# Shaping a minibinder against a Mycobacteriales sulfotransferase

The starting design is a helical minibinder of 87 residues, and its target is a sulfotransferase family protein from Mycobacteriales. How it sits is uncertain, because modelling gives it no reliable position on the target. All structures and binding effects here come from prediction rather than measurement.

Target sequence: MTAAMKEQGSSSESAAGGETPVGTAGVVAPPEARRAPVWERPVPGVGRAPLVWLLGVHGGAGASSLAHVLAPAADSHRRWPGVFERESPFVVLVARETIAGLTRAHDLLRQHRAGLAGPSEVLGLITVAARPGRMPVEIRRYRDVVGSLAGRMWQVPWHEEWMLVEPDQLPVWSPSDPPPQQKKRKLDPLQEVPHDVDELGASIIDLIREKVASSSHLEEEEDAR

Starting binder: MLEEVLRVLAKYVKSSEKYEYLAEVFTEAFEEEKPDFEENMRKAYEEAGGDIEKLGEKMTKALAKYINAVADTIPVQLYHGKRRMGQ

Modelled complex:
Amino acid sequence: MTAAMKEQGSSSESAAGGETPVGTAGVVAPPEARRAPVWERPVPGVGRAPLVWLLGVHGGAGASSLAHVLAPAADSHRRWPGVFERESPFVVLVARETIAGLTRAHDLLRQHRAGLAGPSEVLGLITVAARPGRMPVEIRRYRDVVGSLAGRMWQVPWHEEWMLVEPDQLPVWSPSDPPPQQKKRKLDPLQEVPHDVDELGASIIDLIREKVASSSHLEEEEDAR
Amino acid sequence: MLEEVLRVLAKYVKSSEKYEYLAEVFTEAFEEEKPDFEENMRKAYEEAGGDIEKLGEKMTKALAKYINAVADTIPVQLYHGKRRMGQ
């Protein structure tokens, strides 16, 4: 694109004058090769409409396992949901706690901010431990940087027992489950969801509830005119 | 119970078009969650093994799960509809 020509649409990111959507000043979309595609039809393989989509930013991010564990969630199969019919507009990105995983998360967050990810809304990012033990300092620093774009950040720490079974044998969490502080005995991570995952699920659902409640208040003000 | 909920909400709805939309959203949410509810009730019956107290407990949990799922689904569906109309 020449400097004399007007940029048009979200796909006009030429070296001469790429343009970011309003509200994302300074955020440049990733190259097309590093973008995730957008579903052009309802996400397949979903039995019940989820409240939130989990979008793994790379293979092996843990999205499919977390979608099994979190009953209100469904795996979007590494593509942005198109938000057809009754599909939830809410997306949470899922990435492994590696430099490569966080780089992919950053790319997809930039894609979304640039208006190139369709009509879905990003609630935040889940990072999933790549190893036992503490998160390395280099990873934590980069996670903080990526988090500045993500809004909400959640973490799933290392759960050794989950590596020993197929994903469909993992425990399932529902919003109606008892709060974590009501569990008094040692947790069996294959019979009950770990406390960190329980808190993460509740936090996501609370965020969704707040978002939809705020929108209802604005609707009431419009009707009052 | 559904009628009563809609009656309370009617104080905030100014047109029959919004009432019809709300009723549609409620109806579809219940229908979408219904297959899981029916499966959970079938499992409750089988797992209780003839123990009436166990059956009552399991059926109550299945019903609570159904109502809670609908209660979370409806606001998200209304949010989706507002985005289409609100521009």

Each variant is compared with its parent, the best design so far. Every swap is in the binder.

## Along the binder's third helix

With Lys82→Asn and Arg83→Met, near the end of helix 3, predicted affinity stands about level with the parent's. This variant can be placed on the target: Asn82 hydrogen-bonds to target Glu219, and Met83 rests against target Pro89. Those contacts may only offset the loss of two positive charges. The starting design remains the parent.

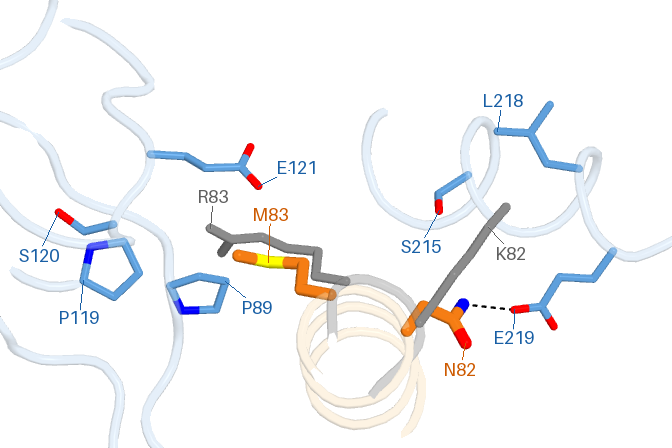
Lys82→Asn and Arg83→Met near target Pro89, Glu121 and Glu219, with old side chains in gray, new ones in orange and target residues in blue. The close-ups each come from a single predicted structure, whose polar contacts are dashed; the text goes by what most predictions agree on, which may be fewer bonds.

The variant combining Pro75→Val and Val76→Arg is predicted to sink below the parent in affinity. Removing a proline often helps a helix, but this pair also trades a compact hydrophobic side chain for a long, charged one. Neither design docks convincingly, so contacts cannot say which swap matters.

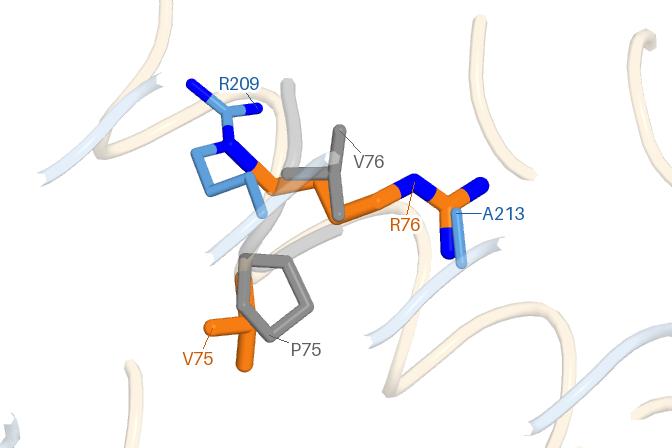
Pro75→Val and Val76→Arg near target Arg209 and Ala213, with the parent laid onto the variant's pose.

As for Asp72→Leu, the binder is expected to hold the target more loosely. Leucine is branched much like aspartate but cannot form a salt bridge. The charge may be useful here, though the binder's position stays too uncertain to tell.

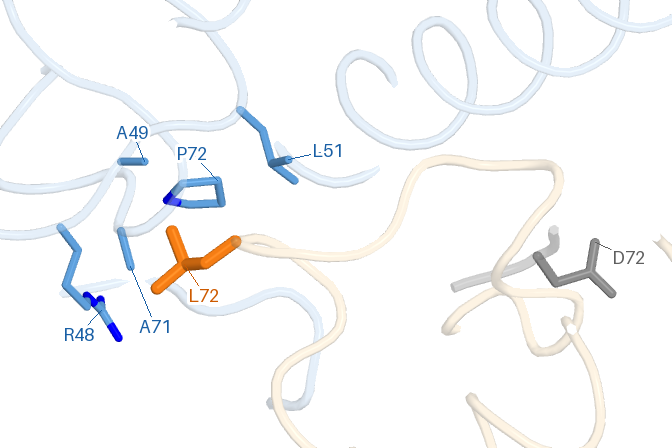
Asp72→Leu near target Arg48, Ala49 and Leu51, with the parent laid onto the variant's pose.

The Asn68→Pro and His80→Gln variant is dropped, with weaker predicted binding. There are no dependable contacts to compare. Proline lacks the backbone NH that a helix uses for hydrogen bonding, so it may distort helix 3, but its effect cannot be separated from glutamine's.

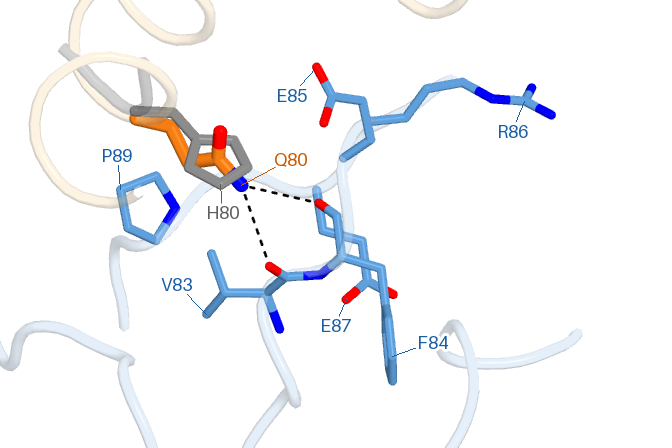
His80→Gln beside target Glu85, Arg86, Glu87 and Pro89.

After Lys82→Val, computed affinity stands roughly where the parent's does. Val82 makes no lasting contact with the target. Both variants that replace this lysine come out about even, which suggests a tolerant position. The parent keeps Lys82.

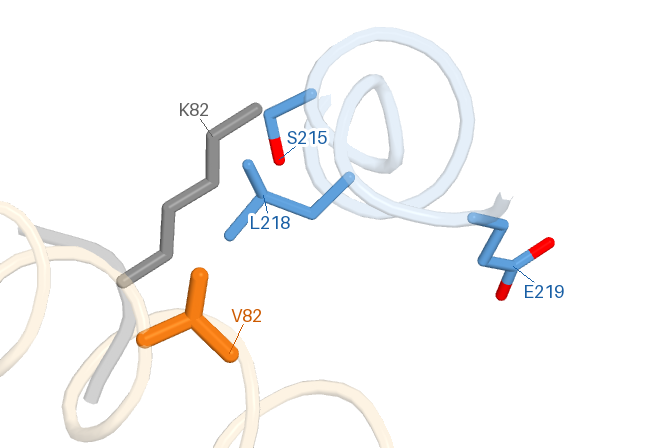
Lys82→Val near target Ser215, Leu218 and Glu219.

Pairing Tyr21→Lys in helix 2 with Gln77→Glu in helix 3 takes modelled affinity below the parent's. One swap replaces an aromatic ring with a charged chain, and the other turns a neutral amide into an acid. With no settled complex, the cause stays open.

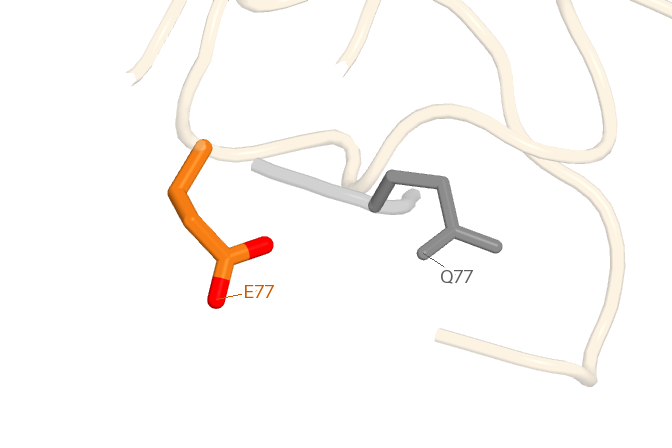
Gln77→Glu, with the parent laid onto the variant's pose and no target residue close enough to draw.

With Tyr79→Arg, the binder is predicted to grip more loosely. Arginine can still donate hydrogen bonds, but it is flexible and charged where tyrosine offers a broad aromatic face. That face may matter, although neither design has a reliable placement to show it.

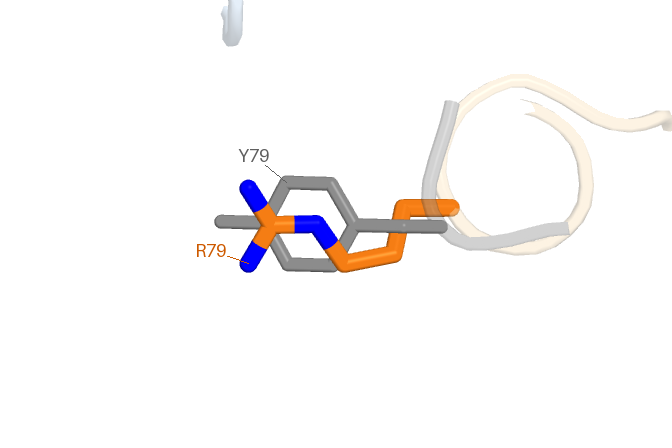
Tyr79→Arg, with the parent laid onto the variant's pose and no target residue within drawing range.

The Tyr79→Met variant is also dropped for weaker predicted binding, and its position is again unresolved. Methionine is hydrophobic but has neither ring nor hydroxyl, so greasiness alone appears insufficient at this position.

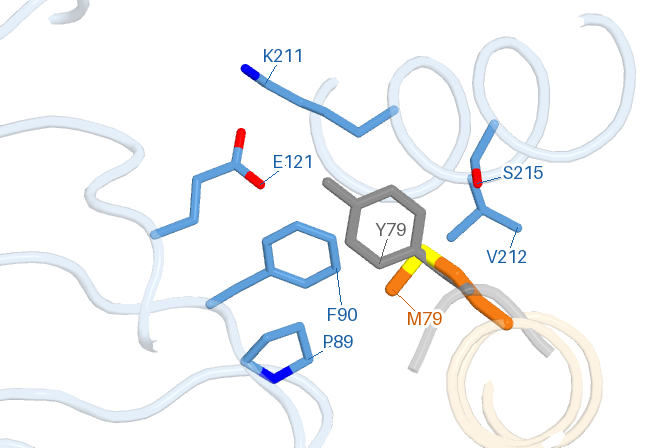
Tyr79→Met among target Pro89, Phe90, Glu121 and Val212.

After His80→Asn, predicted affinity stands far above the parent's. The binder now takes a well-defined position, with Asn80 hydrogen-bonding to the backbone of target Glu87 and nestling against Pro89 in the same loop. A small amide plausibly fits this exposed backbone better than histidine's bulkier ring. Glutamine, the longer amide, appeared only alongside Pro68, so it offers no clean comparison. The Asn80 design becomes the parent.

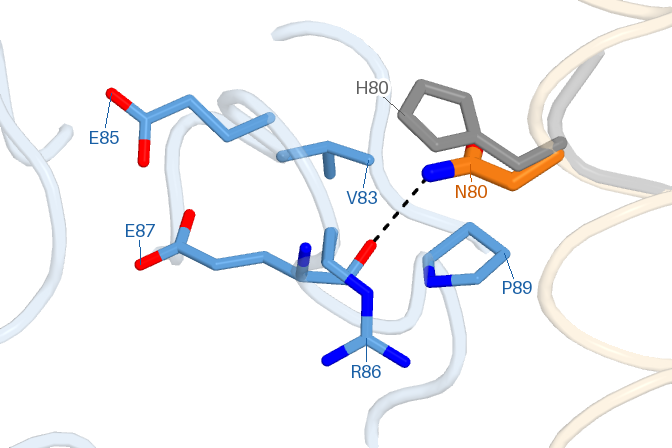
His80→Asn beside target Arg86, Glu87 and Pro89.

The Pro75→Met and Val76→Tyr variant's computed affinity sinks far below that of this new parent. In the parent, Pro75 leans on Val212 in a target helix, while Val76 tucks against target Leu51, Ser88 and Phe90. With the swaps, the binder loses its defined position. Both replacements are larger, so they may overfill a mostly hydrophobic surface that suits compact side chains.

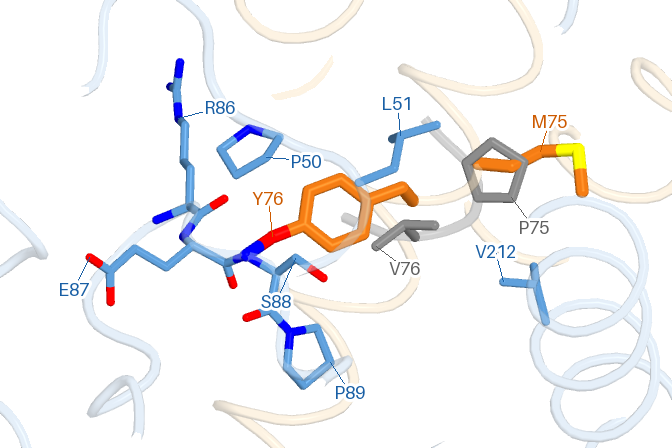
Pro75→Met and Val76→Tyr near target Leu51, Ser88, Pro89 and Val212.

As for Arg83→Asn, the modelled hold on the target is looser. Arg83 lies against target Pro89 and Glu121, forms a salt bridge with that glutamate and hydrogen-bonds to the backbone of target Pro119. Asn83 only grazes Glu121, probably because it lacks both the reach and the charge. Arg83 stays.

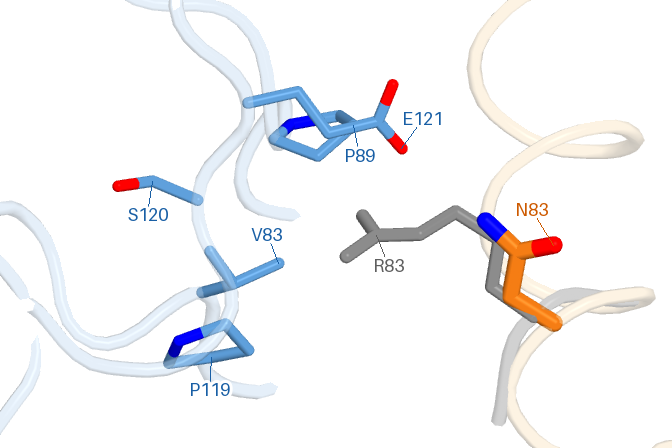
Arg83→Asn near target Pro89, Pro119 and Glu121.

## The target loops around Ser176 and Arg48

The Lys65→Asp variant brings no real gain or loss in predicted binding. Lys65, on helix 3, just brushes target Ser174 and Ser176. Asp65 hydrogen-bonds to Ser176 but also puts negative charge near target Asp177, while binder Glu33 loses its packing against target Arg48. These effects may cancel, and the parent is unchanged.

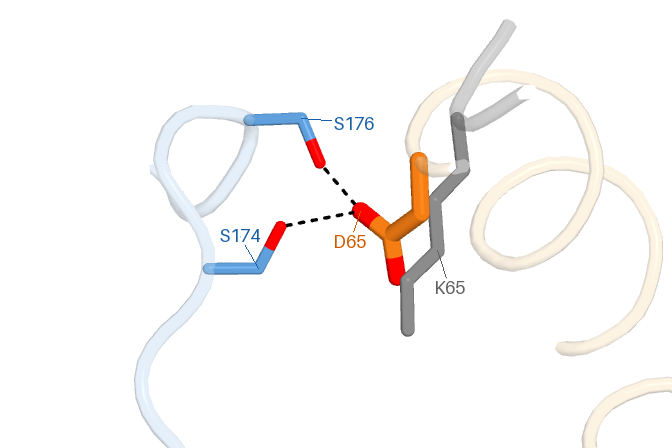
Lys65→Asp beside target Ser174 and Ser176.

After Glu33→Asp in helix 2 and Arg83→Glu in helix 3, modelled affinity stands far below the parent's. The original residues form salt bridges, Glu33 with target Arg48 and Arg83 with target Glu121, whereas the variant no longer docks reliably. Reversing the charge beside Glu121 probably causes repulsion, and the shorter Asp33 may struggle to reach its partner. Either or both could be responsible.

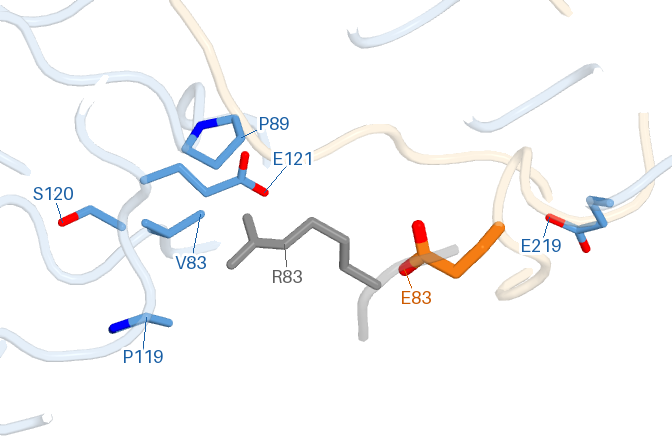
Arg83→Glu near target Pro89, Pro119 and Glu121, with the variant laid onto the parent's pose.

The Asp36→Phe variant's affinity is predicted to rise above the parent's. On helix 2, Asp36 forms a salt bridge with target Arg48, and Phe36 lies against that arginine instead. Binder Glu32 and Glu33 stop packing against Arg48, and Glu32 loses a hydrogen bond to the backbone of target Ala49. Arginine's flat, charged end pairs well with aromatic rings, which may be worth more here than a salt bridge competing with water. Phe36 is carried forward.

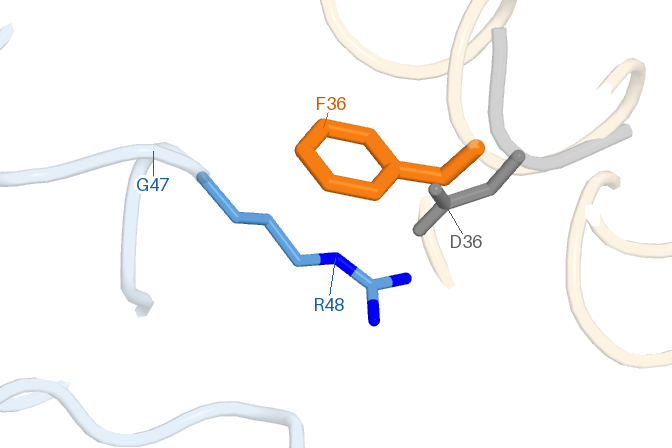
Asp36→Phe beside target Gly47 and Arg48.

With Lys65→Asn, the binder is expected to hold on much as the parent does. Lysine's contact with target Ser174 gives way to a hydrogen bond from Asn65 to target Ser176, and binder Lys61 gains a salt bridge with target Asp177. These polar contacts may barely repay the cost of displacing water. The swap is not kept.

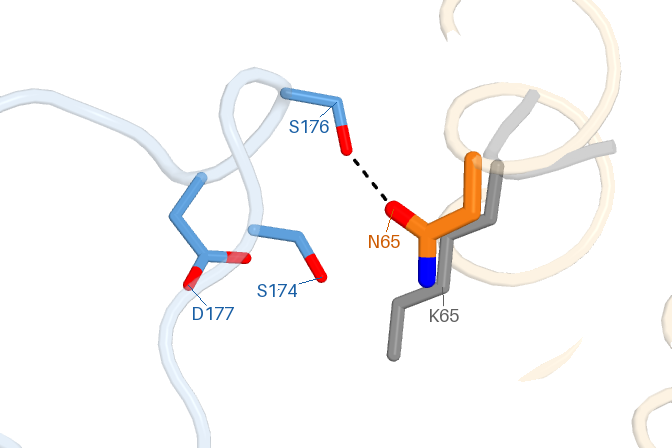
Lys65→Asn near target Ser174, Ser176 and Asp177.

The Lys65→Asp and Asn68→Ile variant is a keeper, with tighter predicted binding. Where Lys65 rested against target Ser174, Asp65 hydrogen-bonds to Ser174 and Ser176. Binder Lys61 bonds to the same serines and forms a salt bridge with target Asp177. Ile68 touches Ser176, as Asn68 did, but with a nonpolar surface that might shelter this network.

Lys65→Asp alone made little difference on an earlier parent, and Asn68→Ile has no solo test, so the credit belongs to the pair. Both swaps pass into the parent.

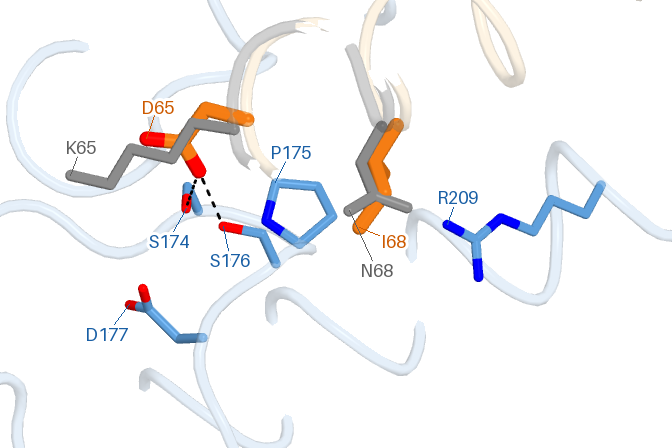
Lys65→Asp and Asn68→Ile near target Ser174, Ser176, Asp177 and Arg209.

## The surface between target Phe90 and Val212

After Tyr79→Ser, predicted affinity stands far below the parent's. Tyr79 presses against target Pro89, Phe90, Glu121, Val212 and Ser215, and it hydrogen-bonds to Glu121. Ser79 keeps only the contact with Val212. Binder Arg83 also loses its hydrogen bond to target Pro119 and its packing against Glu121. Serine retains a hydroxyl, but the ring seems necessary to span this surface and support the nearby arginine. Tyr79 stays.

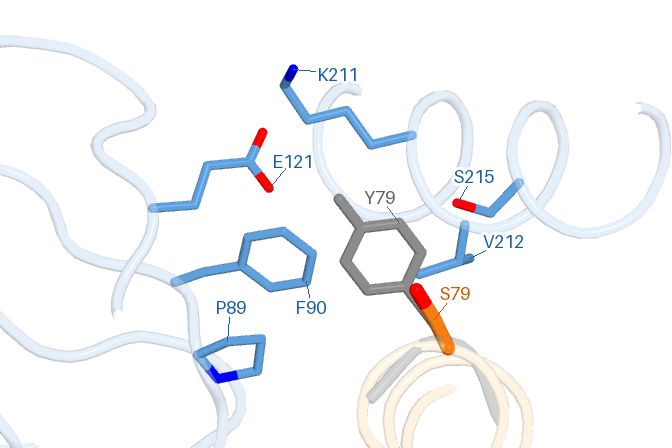
Tyr79→Ser among target Pro89, Phe90, Glu121, Val212 and Ser215.

## The whole interface

The best design of the series carries Asp36→Phe, Lys65→Asp, Asn68→Ile and His80→Asn. It has a confidently modelled interface and is predicted to bind far better than the start.

Final binder: MLEEVLRVLAKYVKSSEKYEYLAEVFTEAFEEEKPFFEENMRKAYEEAGGDIEKLGEKMTKALADYIIAVADTIPVQLYNGKRRMGQ

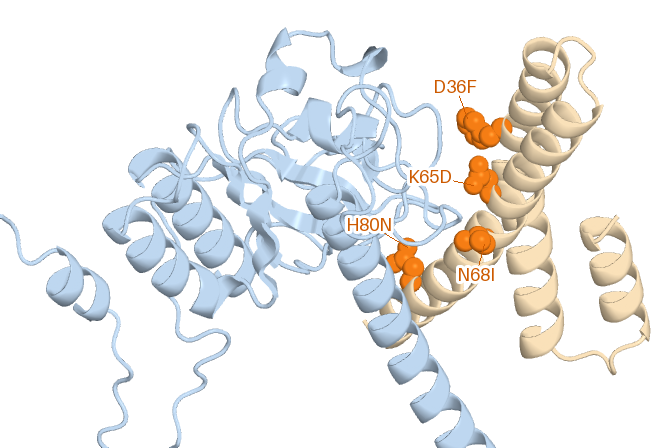
The final complex, with the target in pale blue, the binder in pale orange and side chains that differ from the start as orange spheres.

The predictions favor an interface centered on the binder's third helix. Position 80 suits a small amide that can meet the backbone of target Glu87. Position 79 suits tyrosine, spanning target Phe90 and Val212, and position 83 a long, positive side chain reaching target Glu121. Compact Pro75 and Val76 cover the neighboring hydrophobic surface, while an acid at 72 pairs with target Arg209.

Around that center, the predictions favor an aromatic ring at binder position 36 against target Arg48, and Asp65 together with Ile68, supported by Lys61, at the target's Ser176 loop. In the final model, binder Glu28 and Glu32 also form salt bridges with target Arg86, though no variant tests them.

The changes to avoid, by these predictions, are removing the ring at 79, shortening or reversing the charge of Arg83, enlarging 75 and 76 together, and replacing the acid at 72 with leucine. Binder position 82 looks comparatively forgiving.